# Shaping a minibinder against a Halieaceae toxin

The target is a toxin from Halieaceae, or possibly one domain of it: MPGFRVTPRAQDDLKNIGRYTERQWGKRQRNTYLKALEKRFGWLAENPQLGKHRTDVAEGYYSFPQGEHVVFYLIRDEGIDIIGIPHKEMDIITIFYLAE

The starting minibinder is: GELSPEDQAKYDAFMNGNLSYEDYDAAAEEMRAILRRNPGAANEPPVTYYASDDEEAEGGEMTLTQVIVRALDGVELQ

Every structure and binding outcome here is predicted by computer, and none has been measured.

## The second helix and the binder's N-terminal end

Would mutating the binder's Tyr24 to Phe, Glu30 to Tyr and Pro45 to Leu change how it binds? No, predicted binding is essentially the same. Phe24 keeps the tyrosine's contacts with the target's Pro65 and Val70 and adds Lys88. Tyr30 still rests on the target's Pro86 and now reaches Met90 and Leu98, while position 45 loses its faint contact with target Pro8. The extra contacts bring no net benefit, and the starting design remains the incumbent, the best so far.

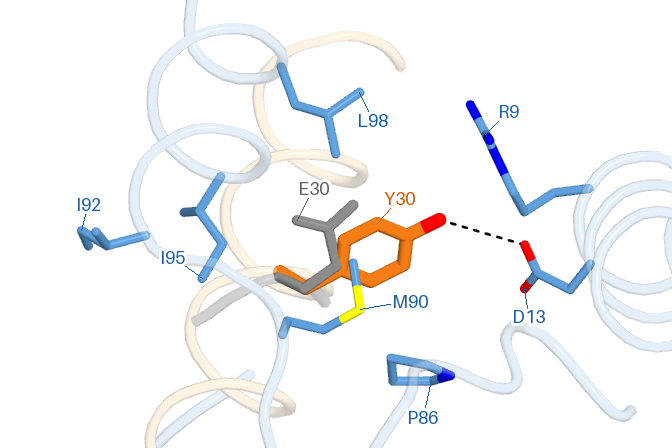
Glu30 to Tyr near the target's Pro86, Met90 and Leu98, with the old side chain gray, the new one orange and target residues blue. The close-ups each come from a single predicted structure, whose polar contacts are dashed; a bond that most other predictions lack is treated as absent in the text.

Is Glu2 to Tyr a gain or a loss for binding? Seemingly a loss, going by the prediction. Glu2 only grazes the target's Arg28, and the mutant cannot be placed reliably on the target. Losing a negative charge near an arginine might matter, but so faint a contact explains little.

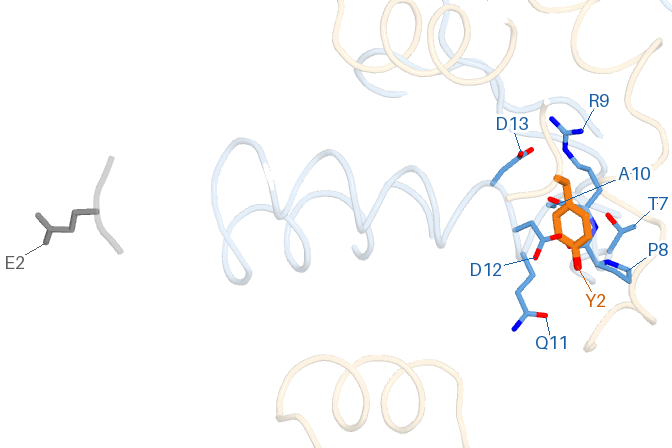
Glu2 to Tyr, overlaid on the earlier pose, with target residues Thr7 through Asp13.

Is binding lost with Phe14 to Tyr, Ala28 to Lys and Ile68 to Leu? Yes, predicted binding declines, and the mutant's placement is uncertain. Phe14 nestles among the target's Tyr20, Thr21, Trp25, Tyr33, Glu68 and His69, where an added hydroxyl may not fit. Ala28 lies near target Arg54, which could repel a lysine, and Ile68 lies against target Gln11, Leu14 and Lys15. Any of the mutations could be responsible.

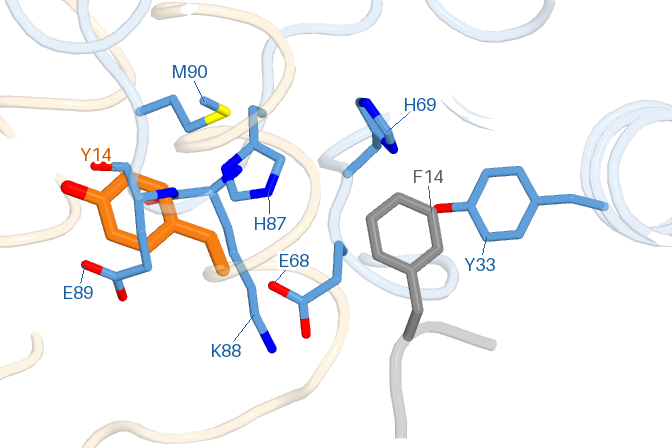
Phe14 to Tyr, overlaid on the earlier pose, near the target's Tyr33, Glu68 and His69.

## The strand and the third helix

What does Val47 to Ile do to binding? It sharply weakens it in the prediction. Val47 pairs with the target's Val6 through a backbone hydrogen bond, while the mutant finds no dependable binding position. Isoleucine usually suits strands, so the extra methyl may simply lack room, though the contacts do not show this.

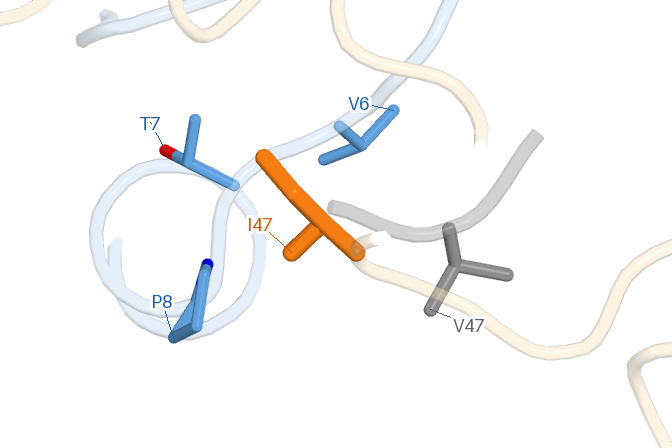
Val47 to Ile, overlaid on the earlier pose, beside the target's Val6, Thr7 and Pro8.

With Thr48 to Asp, does the binder become less sticky? Yes, it is predicted to be less sticky. Thr48 leans on the target's Arg5, so an acid might look attractive. Instead the binder docks differently, and Asp48 makes a backbone hydrogen bond to target Gln11. Aspartate is a poorer strand former than threonine, which may unsettle the pairing.

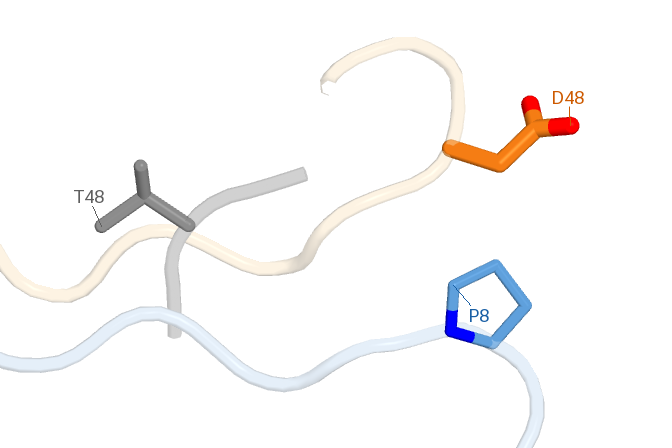
Thr48 to Asp, with the old binder overlaid on the new pose, near the target's Pro8.

What do Glu22 to Asp, Glu55 to Asp and Leu72 to Lys do to affinity? They lower predicted affinity greatly, leaving no trustworthy complex. Glu22 has no consistent target contact, and Glu55 just brushes target Met1. Leu72, however, covers the target's Lys15, Gly18 and Arg19. A positive charge in that basic patch is the natural suspect, though it is not tested alone.

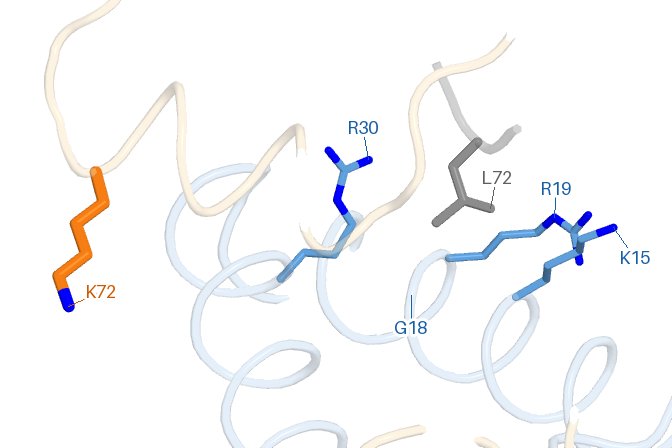
Leu72 to Lys, overlaid on the earlier pose, among the target's Lys15, Gly18, Arg19 and Arg30.

Would Ala41 to Met, Ala42 to Ser and Tyr49 to Phe make the binder bind any differently? Yes, more weakly, the prediction says. Phe49 keeps the backbone pairing with target Phe4 and the contacts with Phe4 and Val6. But position 42 loses its backbone hydrogen bond to target Arg76, and Met41 finds no regular partner. The binder shifts, its Leu3 and Tyr11 both leaving target Trp25, and no single mutation can be blamed.

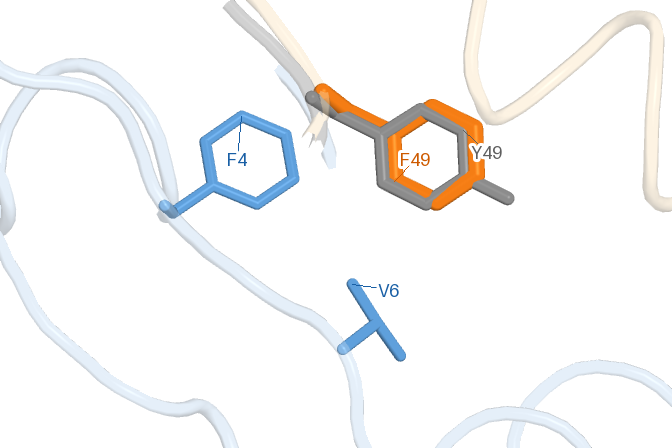
Tyr49 to Phe beside the target's Phe4 and Val6.

Is Thr65 to Met a gain or a loss? The prediction points to a large loss. Thr65 touches the target's Lys35 and hydrogen-bonds to Glu38 through both backbone and side chain. Methionine is longer and has no hydroxyl to offer that acid, which probably explains why the mutant has no convincing placement.

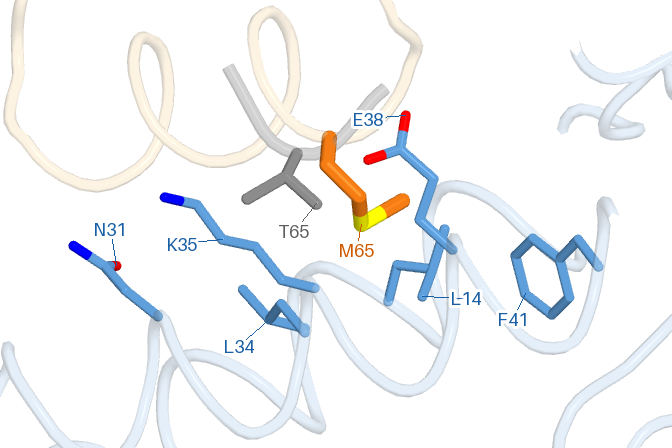
Thr65 to Met near the target's Leu34, Lys35 and Glu38.

## The first and second helices

Is binding lost with Lys10 to Arg? No, predicted binding improves. Both side chains only skim the target's Trp25, and the one new contact elsewhere brings binder Arg37 near target Arg9, a like-charge pair. Arginine's flat end can suit an aromatic neighbor, but the contacts do not explain the gain. This mutant becomes the incumbent.

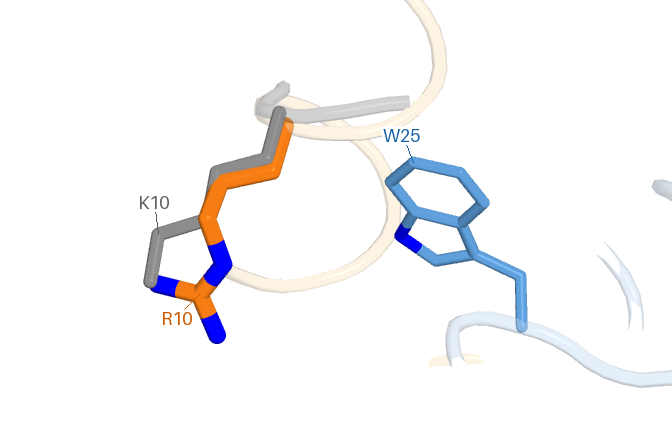
Lys10 to Arg beside the target's Trp25.

What does Ala28 to Val do to binding? It is predicted to weaken it. Either residue lightly touches the target's Arg54, Asp56, Val57 and Phe72, but with valine, binder Arg32 loses its salt bridge to Asp56 and its contact with Val57. A larger side chain may hold the helix slightly away, which would also fit the earlier mutant carrying lysine here.

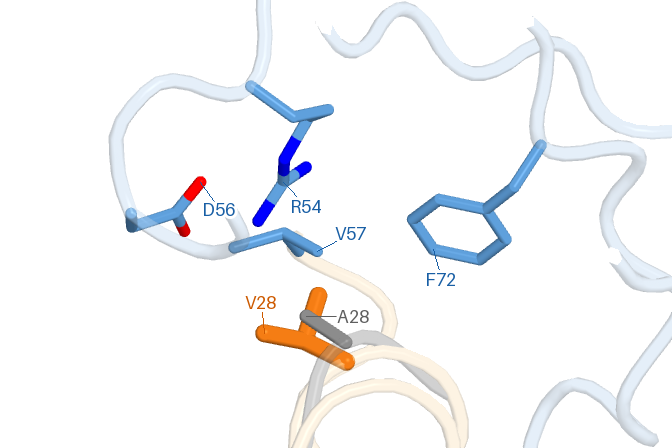
Ala28 to Val facing the target's Arg54, Asp56, Val57 and Phe72.

Does Leu3 to Tyr make the binder less sticky? Yes, in the prediction it does. Leu3 tucks against the target's Trp25 and Gln29, whereas Tyr3 makes no lasting target contact. The rigid ring apparently cannot use the space that leucine fills.

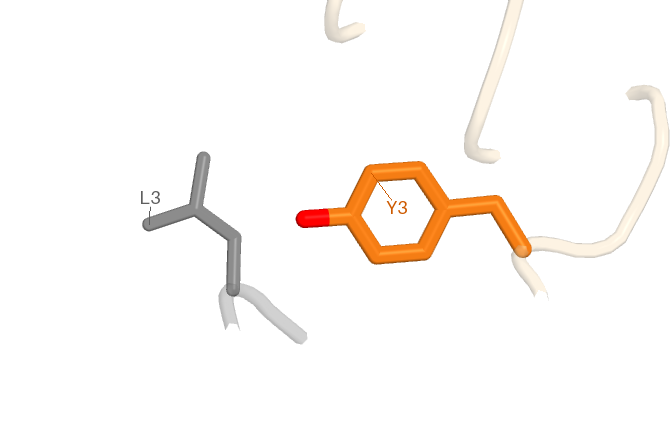
Leu3 to Tyr, with the old binder overlaid on the new pose and no target residue close enough to draw.

What do Ala26 to Asp, Leu35 to Val and Asp73 to Tyr do to affinity? They cut predicted affinity steeply, and the docking becomes unreliable. Asp26 puts an acid where alanine touches target Glu89, and Val35 shortens the side chain that reaches target Tyr61. Tyr73 gives up the aspartate's salt bridges to target Lys27 and Arg30. Each is a plausible cause.

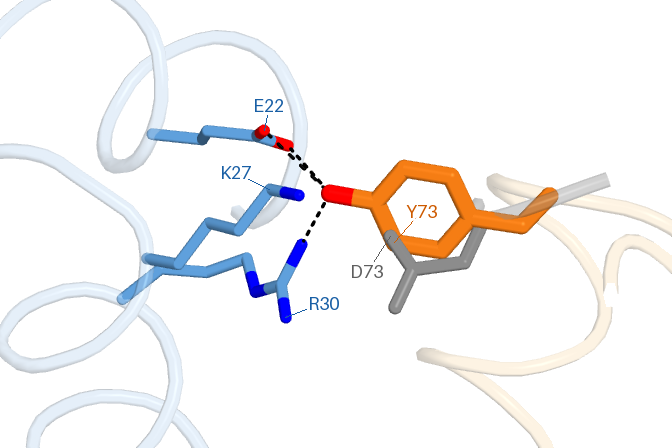
Asp73 to Tyr near the target's Glu22, Lys27 and Arg30.

Would Leu35 to Lys bind any differently from the incumbent? Yes, it is expected to bind more weakly. Lysine trades leucine's contact with the target's Tyr61 for one with Ala58, and binder Ala27 loses target Phe72. Together with the valine mutant, this suggests the site favors a nonpolar side chain of leucine's reach.

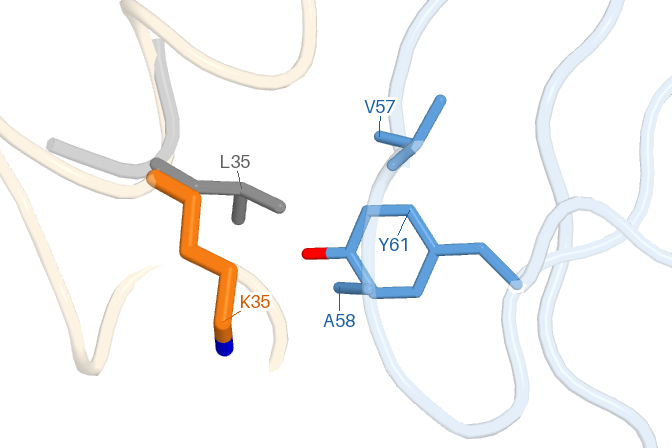
Leu35 to Lys near the target's Val57, Ala58 and Tyr61.

Is Ile34 to Phe a gain or a loss? Seemingly neither, as the prediction is a wash. Both residues lie against the target's Arg9, and nearby contacts merely reshuffle, with binder Met31 swapping target Val57 for Pro86. The position appears to tolerate a ring without profiting from it, so the incumbent keeps Ile34.

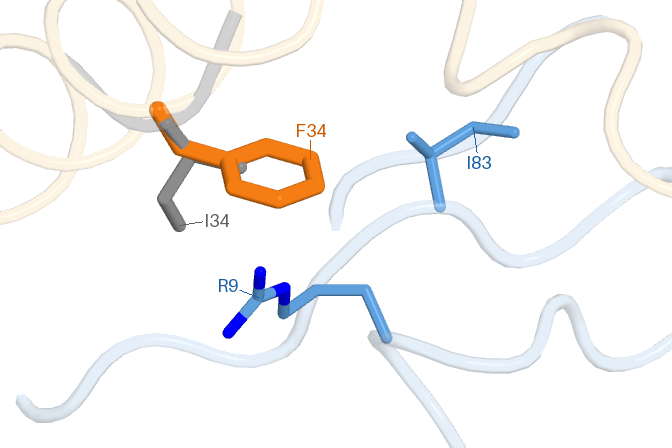
Ile34 to Phe near the target's Arg9 and Ile83.

## The helical faces and the strand edge

Is binding lost with Leu3 to Ala, Phe14 to Leu and Leu64 to Tyr? Yes, predicted binding falls heavily, with no credible docking. The first two mutations shrink side chains that touch the target's Trp25. The third puts a large, polar-tipped ring where Leu64 fits among target Phe4, Val6, Leu14, Glu38 and Phe41. Lost packing and crowding could both contribute.

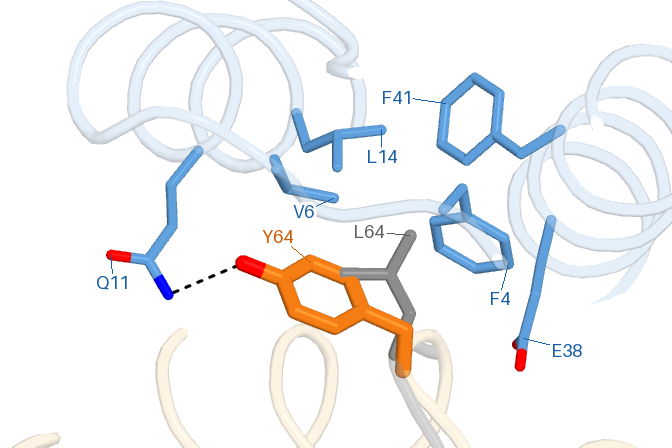
Leu64 to Tyr amid the target's Phe4, Val6, Leu14, Glu38 and Phe41.

What do Tyr11 to Phe, Pro46 to Ala and Glu58 to Pro do to binding? They strengthen it in the prediction. Phe11 gives up the tyrosine's hydrogen bonds to the backbone of target Gln29 and Tyr33, but keeps its contacts with Trp25 and Gln29 and also rests against Thr32 and Tyr33. Ala46 retains proline's contacts with target Arg5 and Thr7, and position 58 stays clear of the target. Snugger ring packing may help, but the credit cannot be divided. All three mutations join the incumbent.

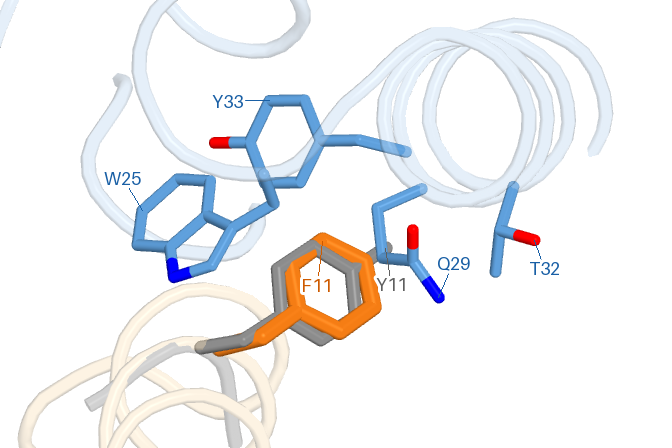
Tyr11 to Phe against the target's Trp25, Gln29, Thr32 and Tyr33.

With Tyr24 to Gln, is the binder less sticky? No, it is predicted to be stickier. Glutamine keeps the contacts with the target's Pro65 and Val70. Around it, binder Asp25 gains a salt bridge to target Arg54, Leu19 meets target Glu68 and Asp23 meets target Lys88, while Ala26 leaves target Glu89 and Met90. A slimmer side chain may let the helix settle better, consistent with the lack of gain in the earlier mutant that kept a ring here. Gln24 is carried forward.

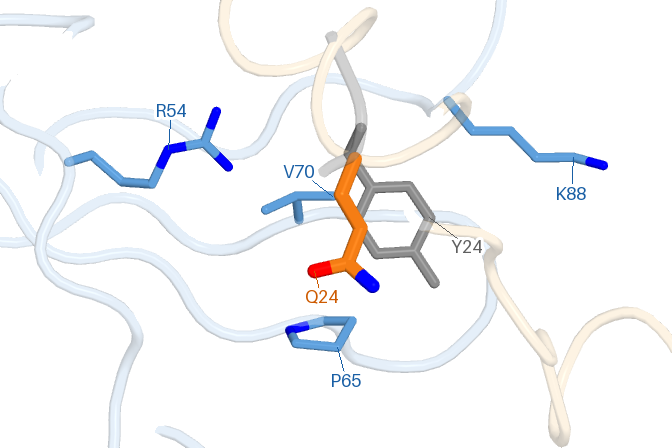
Tyr24 to Gln near the target's Arg54, Pro65, Val70 and Lys88.

What does Val47 to Tyr do to affinity? It lowers predicted affinity by a wide margin. The backbone hydrogen bond to target Val6 survives, but binder Asp7 and Arg10 lose target Trp25, and Leu19 loses target Glu68. A few new contacts elsewhere do not compensate. As with isoleucine, extra bulk here may disturb how the whole binder sits.

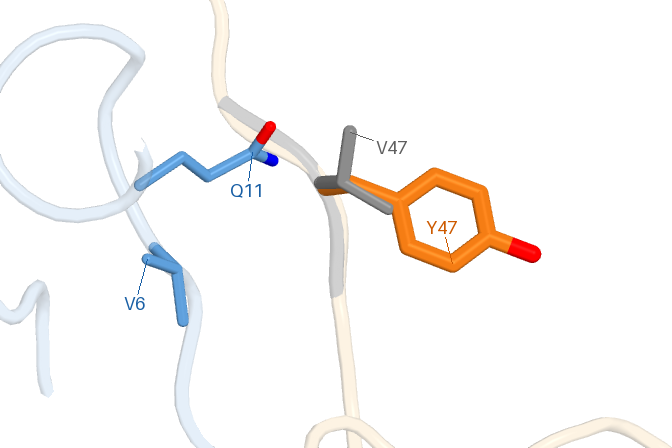
Val47 to Tyr beside the target's Val6 and Gln11.

## What this target wants

The best design carries Lys10 to Arg, Tyr11 to Phe, Tyr24 to Gln, Pro46 to Ala and Glu58 to Pro. It is predicted to bind far better than the start, with a confidently modelled interface.

Its sequence is: GELSPEDQARFDAFMNGNLSYEDQDAAAEEMRAILRRNPGAANEPAVTYYASDDEEAPGGEMTLTQVIVRALDGVELQ

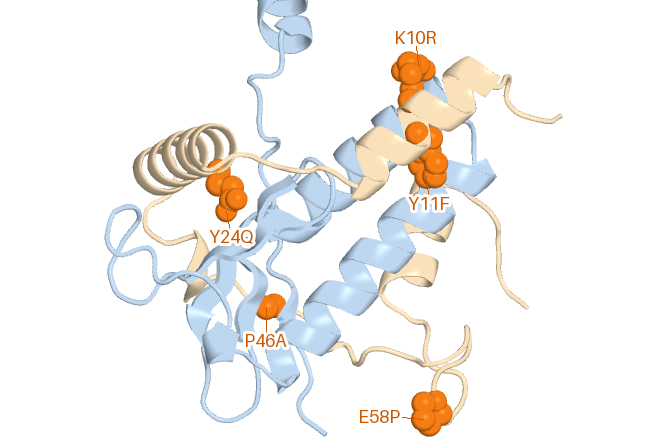
The final complex, with the target pale blue, the binder pale orange and the side chains that differ from the start as orange spheres.

Around the target's Trp25 and Tyr33, the predictions favor a nonpolar cluster of binder Leu3, Phe11, Phe14 and Met15. Arg10 sits alongside, and in the final model it hydrogen-bonds to target Gln24. Along the second helix, they favor glutamine at 24, a small alanine at 28 and leucine at 35 against target Tyr61, with Asp25 and Arg32 meeting target Arg54 and Asp56.

The binder's strand pairs with the target's Phe4 and Val6 through Tyr49 and Val47, and does best with valine at 47 and threonine at 48. On the third helix, Thr65's hydroxyl to target Glu38 looks important. Leu64, Ile68 and Leu72 supply nonpolar packing, and Asp73 pairs with target Lys27 and Arg30, although these four were changed only in combinations.

The predictions argue against added bulk at binder positions 3, 28 and 47, charge at 35 and 48, and methionine at 65. More tentatively, they also argue against a positive charge facing the target's Lys15 and Arg19.